# Reading a minibinder's interface with a TSG101-like protein

The starting design is a 93-residue minibinder that lays its β-sheet against a helical surface of the tumor susceptibility gene 101 protein-like from Otomorpha.

Target sequence: MTVTSIGFVKKVLPKTYHHRKRLLSEVMVVMSHYKYLEPVMDRFVFNNGTAKDLLSLVGTVTVLYQGRLYNIPLCLWLDESFPRTAPICFVKPTKEMMIVPSTHVNSDGQIMLPYLEEWRHSQCDLHSLIQVLMSIFGEAPPLVMRPVSEEEPMKHFHACSVENNCSHMTVWREDGLPFQGKNETIC

Starting design: SKVPPENIVMFEIEPGTILIFIRAPGVTKARARRIVDRVAASFPGLRAVVSDEEDDDPDLFLVEVSRADGAKKPFSEEEFARIHRRFVEAFSQ

Computed backbone of the complex, before any changes:
Amino acid sequence: MTVTSIGFVKKVLPKTYHHRKRLLSEVMVVMSHYKYLEPVMDRFVFNNGTAKDLLSLVGTVTVLYQGRLYNIPLCLWLDESFPRTAPICFVKPTKEMMIVPSTHVNSDGQIMLPYLEEWRHSQCDLHSLIQVLMSIFGEAPPLVMRPVSEEEPMKHFHACSVENNCSHMTVWREDGLPFQGKNETIC
Amino acid sequence: SKVPPENIVMFEIEPGTILIFIRAPGVTKARARRIVDRVAASFPGLRAVVSDEEDDDPDLFLVEVSRADGAKKPFSEEEFARIHRRFVEAFSQ
């Protein structure tokens, strides 16, 4: 666990967050269990056009699918009322990946689960949510590699291979293009 | 009436500074401050402060522990374990 990342969140978390102690506690638990998730502050634009600087947990979780390990890129946004409101969760494909739409993941990569729909702050937390995500995505991965213009070998249809696709890029922009101050940064 | 060890989670956020989350149902903020002060007094060279963050969870306390002389020296694993044990003991009374 990196001491700097936790200290950074404590110092930069906007005062507009209503439940700061609970939020910090949960982020620390997540970072202690999921070494490839990091807290990131970024601008989130809601469907009604409102924009907020929100904390997100960005990176990958590893799932076991058909005997192989896969790194699933995720982004979990925490609204200012968290944990009273559920996290807003996305799978985040790299350029080499495609989303596999399902009942749990729409074509934009937003994750939809009963756990999120029935979220209750007294019974739900981020650690448990991530465990649910890993279980569901271990049964049916939400991403596959893009075809490489050759024949369609079965190996290319089986979800992302184990690779570190963690990126320092912000998750999205209103124009649909990712941008992070310096595009030369890699995970 | 015992506070289990998992209710006290500690993270060193900078060299020489630990952030501690304590879930202690039924403990008031005033009592938590007294307990924290007692624990800090039992360690030579430590300072501990209960955060005055707005309290939306009355059972959860945020404590910042630092070296009293301000040294930016990381806490050893042994120091970490002793601090954790003392907080567990103090909140379990």

On the binder's sheet, F11, I13, L19 and F21 cover a largely nonpolar patch around the target's I6, L24 and M28, while L60 and L62 rest against target K21. An acidic binder loop carrying E53, D55 and D56 meets the target's H19, R20 and K21.

All structures and outcomes here come from computation, not from laboratory measurement. Each design is made from the best one so far, the incumbent, and compared with it.

## 1. I13L

Binder I13, on the first strand, touches target I6. Does it matter if I13L moves the side chain's branch point?

The design ties with the incumbent in silico, and the mutation is not kept. Leucine still meets target I6, suggesting that either aliphatic shape serves.

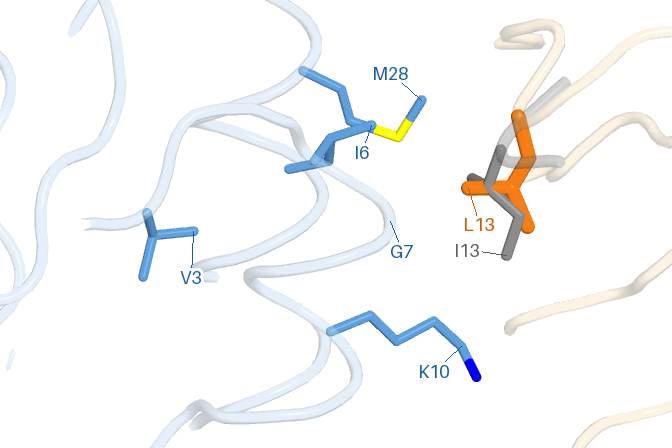
I13L, with the old side chain in gray, the new one in orange, and target V3, I6, G7, K10 and M28 in blue. These views use one predicted model apiece and draw its polar contacts as dashes; the text goes by what most predictions agree on, which may be fewer bonds.

## 2. E53A

In the binder's loop, E53 forms a salt bridge with target R20. What happens when E53A removes the charge?

The computed ranking hardly moves, and E53 stays. Alanine only grazes target K21, so the bridge seems to add little here, perhaps because water competes for exposed charges.

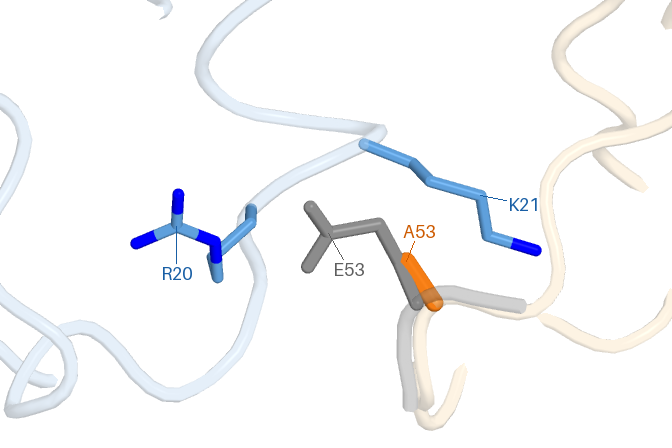
E53A beside target R20 and K21.

## 3. E12N/D55Y/L62F

Binder E12 has no lasting target contact, but D55 pairs with the charge of target K21, and L62 lies against the same lysine. How does an amide at 12 fare alongside aromatic rings at 55 and 62?

This design underperforms by a wide margin in silico, with no reliable placement on the target. Lost charge pairing or crowding around target K21 could be responsible, though the three mutations cannot be separated.

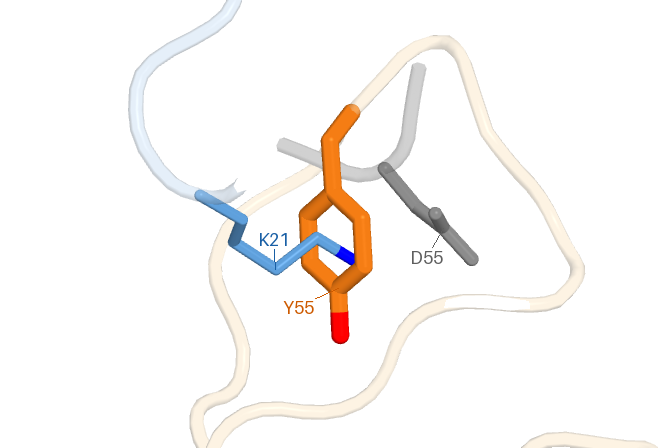
D55Y near target K21, with the variant laid onto the incumbent's pose.

## 4. I13R/F21L/D56E

Binder I13 meets target I6, F21 covers target L24, S25 and M28, and D56 hydrogen-bonds to target H19. What follows from charging the first, shrinking the second and lengthening the third?

In silico, the combination underperforms heavily, and its binding mode is uncertain. Poorer coverage of the nonpolar patch is plausible, but no single mutation can be blamed.

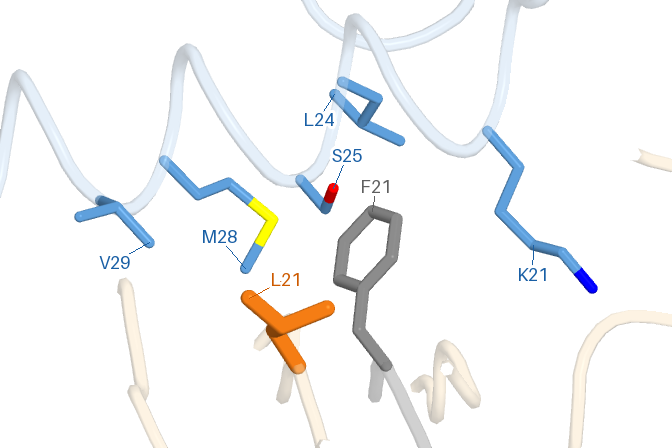
F21L among target K21, L24, S25, M28 and V29.

## 5. D57P

The binder's loop residue D57 only brushes target K21. Can proline take its place?

The proline design underperforms in silico and yields no dependable complex. Proline restricts the backbone and lacks an amide hydrogen, so it may distort the loop that presents the neighbouring acids.

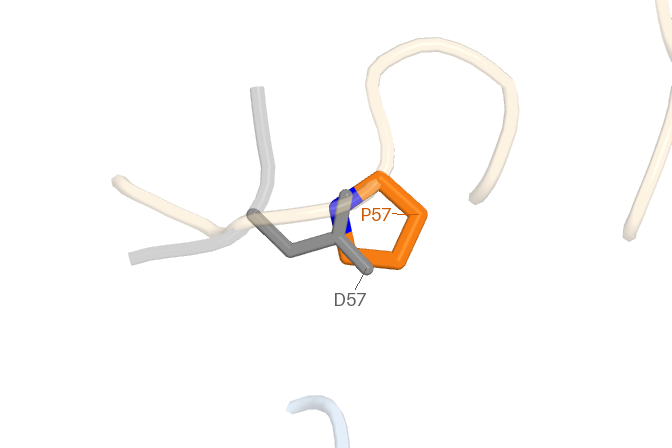
D57P, with no target residue near enough to draw.

## 6. D55Q

Binder D55 makes a salt bridge with target K21. Will glutamine, polar but neutral, do the same job?

D55Q underperforms severely in silico, leaving the binder's position unresolved. This lone mutation suggests that the negative charge, aspartate's short reach, or both matter beside the lysine.

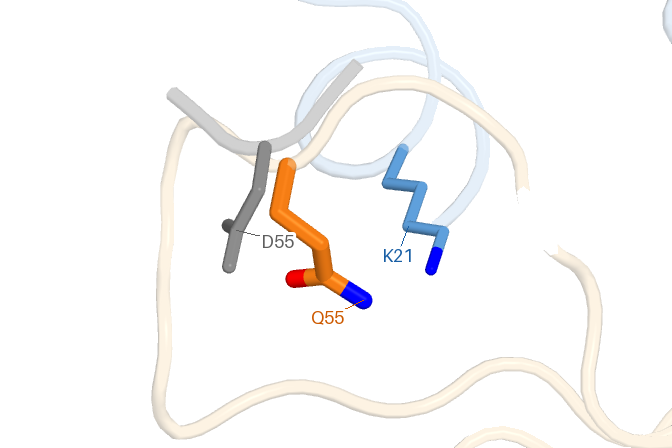
D55Q next to target K21.

## 7. L62R

On the binder's fourth strand, L62 leans against target K21. How does the longer, positively charged arginine compare?

It underperforms by a large margin in silico, and no trustworthy arrangement emerges. A likely reason is that it replaces a nonpolar contact with a cation facing the target's already basic R20, K21 and R22.

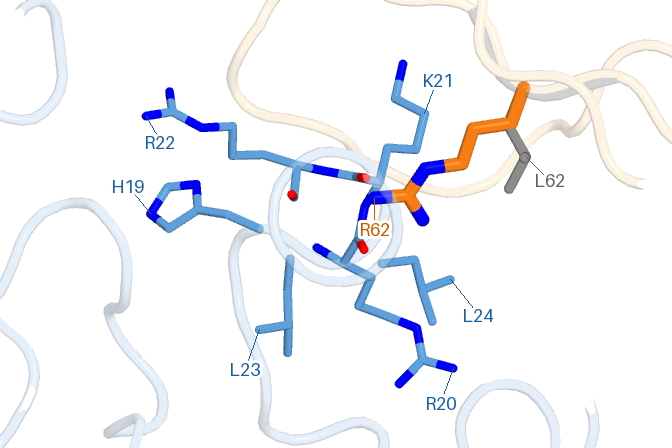
L62R laid onto the incumbent's pose, with target residues H19 through L24.

## 8. F11V/F21W/L62Y

Binder F11 contacts target M28 and S32, F21 sits over target L24, S25 and M28, and L62 meets target K21. What if the first gets smaller while the other two grow?

The result greatly underperforms in silico, without a well-defined complex. Redistributing bulk may spoil the sheet's fit against the helix, although each mutation's share is unknown.

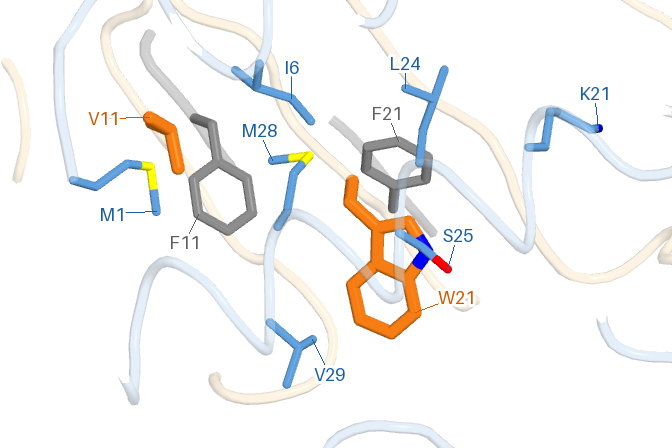
F21W and F11V with target residues including I6, K21, L24, S25 and M28.

## 9. L60K

Binder L60, on the fourth strand, nestles against target K21 and R22, and its backbone hydrogen-bonds to that K21. Does lysine suit this spot?

L60K underperforms in silico, and its contacts cannot be assigned with confidence. As at binder position 62, repulsion from the basic stretch is a reasonable inference.

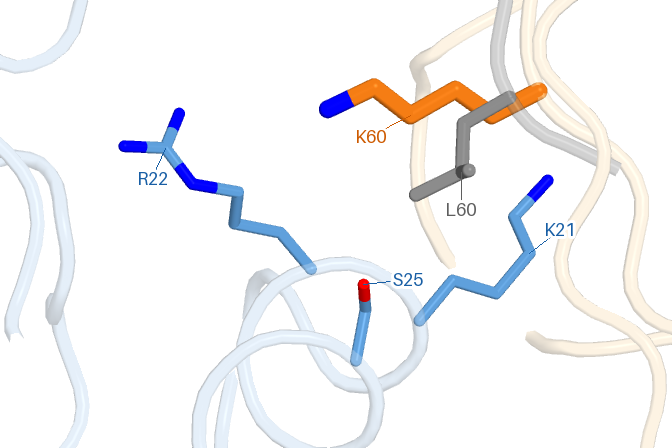
L60K beside target K21, R22 and S25.

## 10. F11W

The ring of binder F11 rests on target M28 and S32. What does a larger ring system do there?

Tryptophan underperforms phenylalanine in silico, so the starting design remains the incumbent. No clear docking geometry results, and the indole may simply be too bulky for this place on the helix.

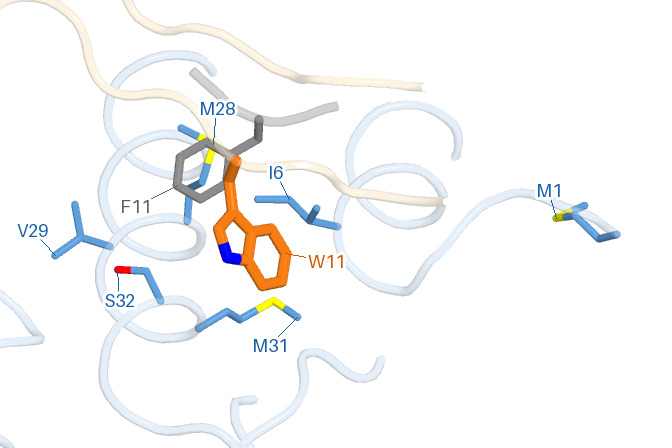
F11W with target residues including M28, V29, M31 and S32.

## 11. I20A

Binder I20 lies between L19 and F21 on the second strand and makes no steady contact with the target. Does trimming it to alanine matter?

I20A strongly outperforms in silico and becomes the incumbent. Alanine makes no steady contact either, but the acidic loop engages differently. The backbone of binder E54 hydrogen-bonds to target R20, binder D55 bonds to that arginine's backbone, and binder D56 trades packing against target H19 for a backbone-to-backbone bond with target H18.

Side chains alternate faces along a strand, so binder position 20 probably points into the core. A smaller residue there may let the sheet and loop settle differently.

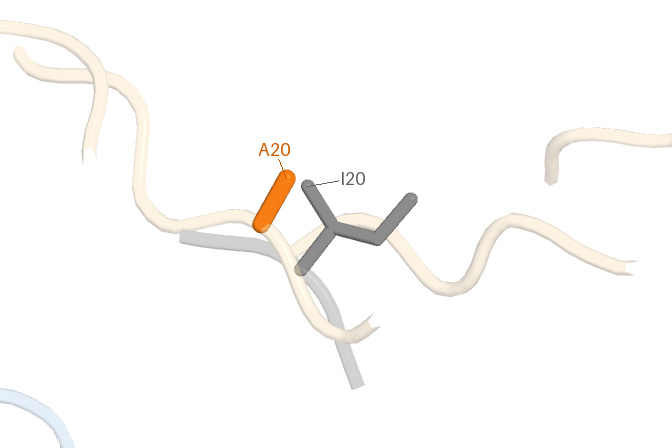
I20A, with no target residue within drawing range.

## 12. A40F

Binder A40 sits in the first helix, without a regular target contact. What comes of adding a phenyl ring there, with I20A in place?

The design runs level with the incumbent in silico and is set aside. F40 stays off the target, while binder D57 gains a hydrogen bond and packing with target H19, and binder L62 loses target K21. These changes may offset each other.

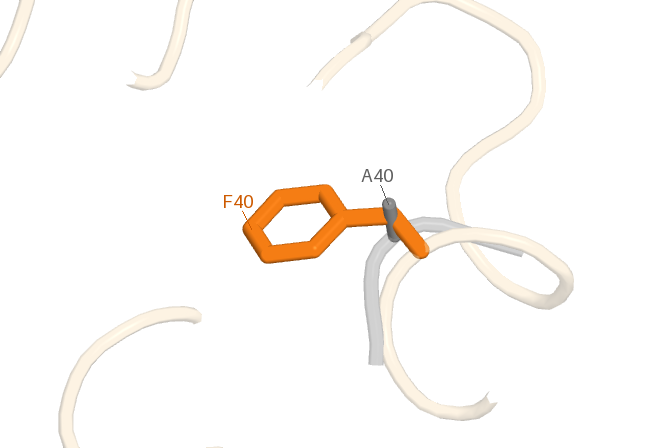
A40F, with no target residue close enough to show.

## 13. F11N/D56E/S66P

In the incumbent, binder F11 touches target M28 and V29, D56 lies against target H18 with their backbones hydrogen-bonded, and S66 on the fourth strand has no stable target contact. How do a small amide, a longer acid and a proline fare together?

They outperform by a wide margin in silico, and all three join I20A in the new incumbent. Binder N11 keeps contact with target M28 and hydrogen-bonds to target S32. Binder E56 adds a further hydrogen bond to target H18, while P66 remains uninvolved. Elsewhere, binder F21 reaches target K21, and binder E53 gains a salt bridge to target K10 and packing against R20, though binder E54 loses its bond to that arginine.

The new polar contacts may explain the gain, but no mutation is isolated. D56E also appears in design 4, so it guarantees nothing by itself.

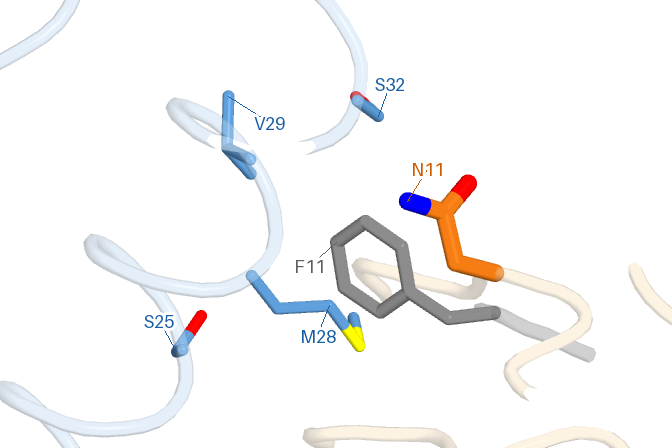
F11N facing target S25, M28, V29 and S32.

## 14. I13Q/L19W/D57S

Binder I13 and L19 both touch target I6, and L19 also reaches target M28. Binder D57 now packs against and hydrogen-bonds to target H19, with a backbone bond to target K21. What do glutamine, tryptophan and serine make of these sites?

The design underperforms sharply in silico and is dropped. Q13 bonds to the backbone of target I6 and touches I6 and M28, W19 lies on target I6 and G7, and S57 keeps only the backbone bond. Despite new contacts between binder E14 and target S5, binder E56 loses its hydrogen bonds to target H18, and F21 loses target K21. A loosened loop may outweigh the gains, whichever mutation causes it.

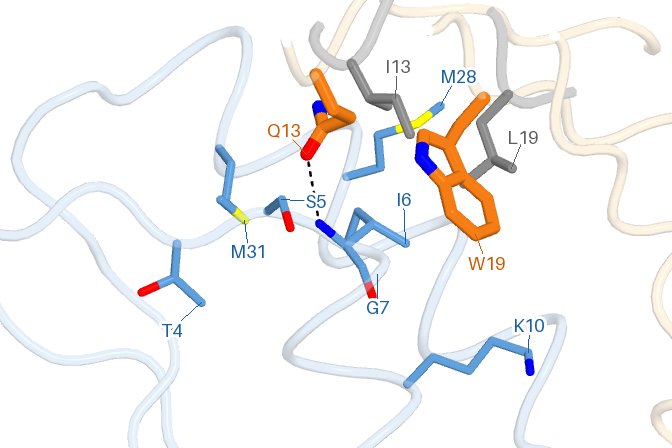
I13Q and L19W with target residues including S5, I6, G7, K10 and M28.

## 15. A20V/F21A/A30E

Binder F21 spans target K21, L24, S25 and M28, whereas binder A20 and the helical A30 have no consistent target contact. What if the ring goes and both alanines grow?

In silico, this design underperforms, and the binder shifts. A21 retains only target S25 and M28, V20 skims that methionine, and E30 stays out of contact. Binder V9 picks up target M28 and V29, but E53 loses its bridge to target K10, and D55 its bond to the backbone of target R20. Removing the ring is a plausible cause, though partly refilling binder position 20 could contribute.

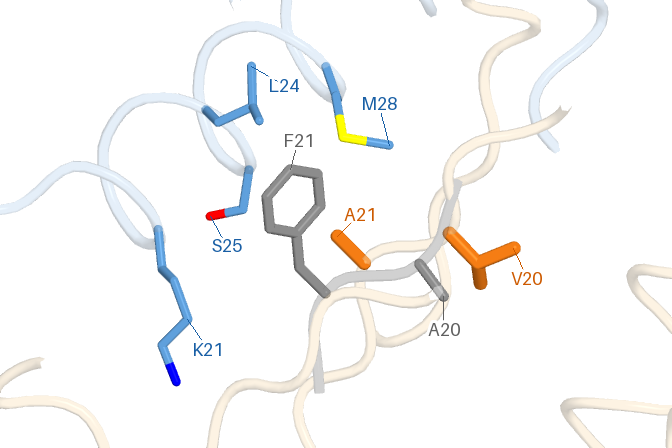
F21A and A20V near target K21, L24, S25 and M28.

## 16. F21W

Binder F21 fits against target K21, L24, S25 and M28. How does tryptophan do there with nothing else changed?

F21W underperforms in silico and is not retained. The binder moves, and W21 meets target R22 instead. Binder D52 gains a salt bridge to target K10, but N11 loses target M28 and L62 loses target K10. The indole appears too large for the site that phenylalanine occupies.

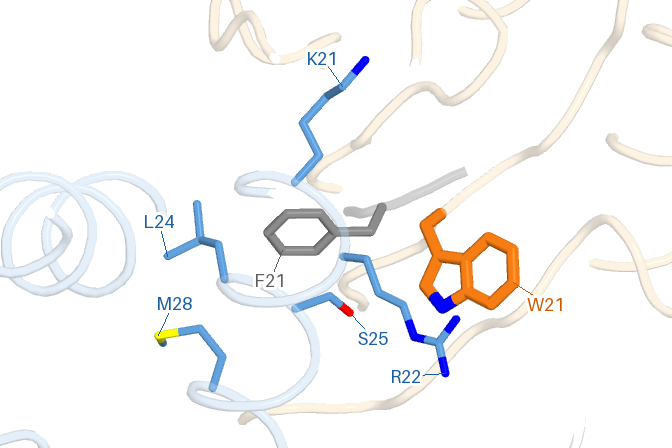
F21W with target K21, R22, L24, S25 and M28.

## What this target wants from a binder

The best overall is design 13, which carries F11N/I20A/D56E/S66P, far outperforms the start in silico and has a confidently predicted interface.

Final design: SKVPPENIVMNEIEPGTILAFIRAPGVTKARARRIVDRVAASFPGLRAVVSDEEDEDPDLFLVEVPRADGAKKPFSEEEFARIHRRFVEAFSQ

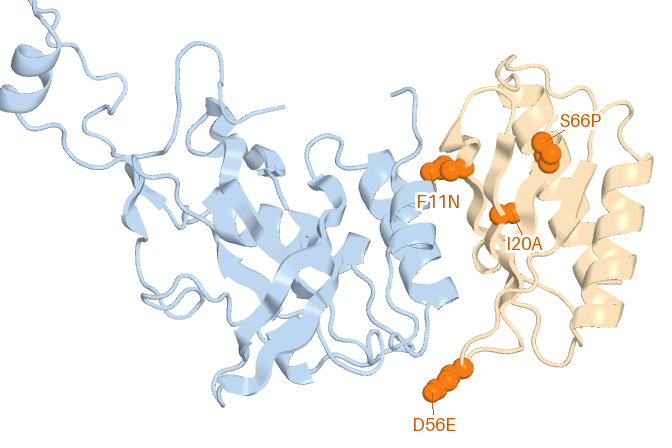
The whole final complex, with the target in pale blue, the binder in pale orange and side chains that differ from the start as orange spheres.

On the binder's sheet, the predictions favor phenylalanine at 21 and aliphatic residues at 13 and 19, covering target I6, L24 and M28. They favor leucines at 60 and 62 against target K21. Asparagine at 11 reaches target S32, though its support comes only from a combination.

In the binder's loop, they favor aspartate at 55 for target K21, with E56 and D57 hydrogen-bonding to target H18 and H19. Binder E53 bridges target K10 and R20 in the best design, although it is dispensable in the starting one. Behind the interface, alanine at binder position 20 is strongly preferred to isoleucine.

The predictions argue against positive charge at binder positions 60 and 62, a neutral replacement at 55, proline at 57, and tryptophan at 11 or 21. Overall, they favor moderately sized nonpolar side chains over the target's helices and an acidic loop along its basic stretch.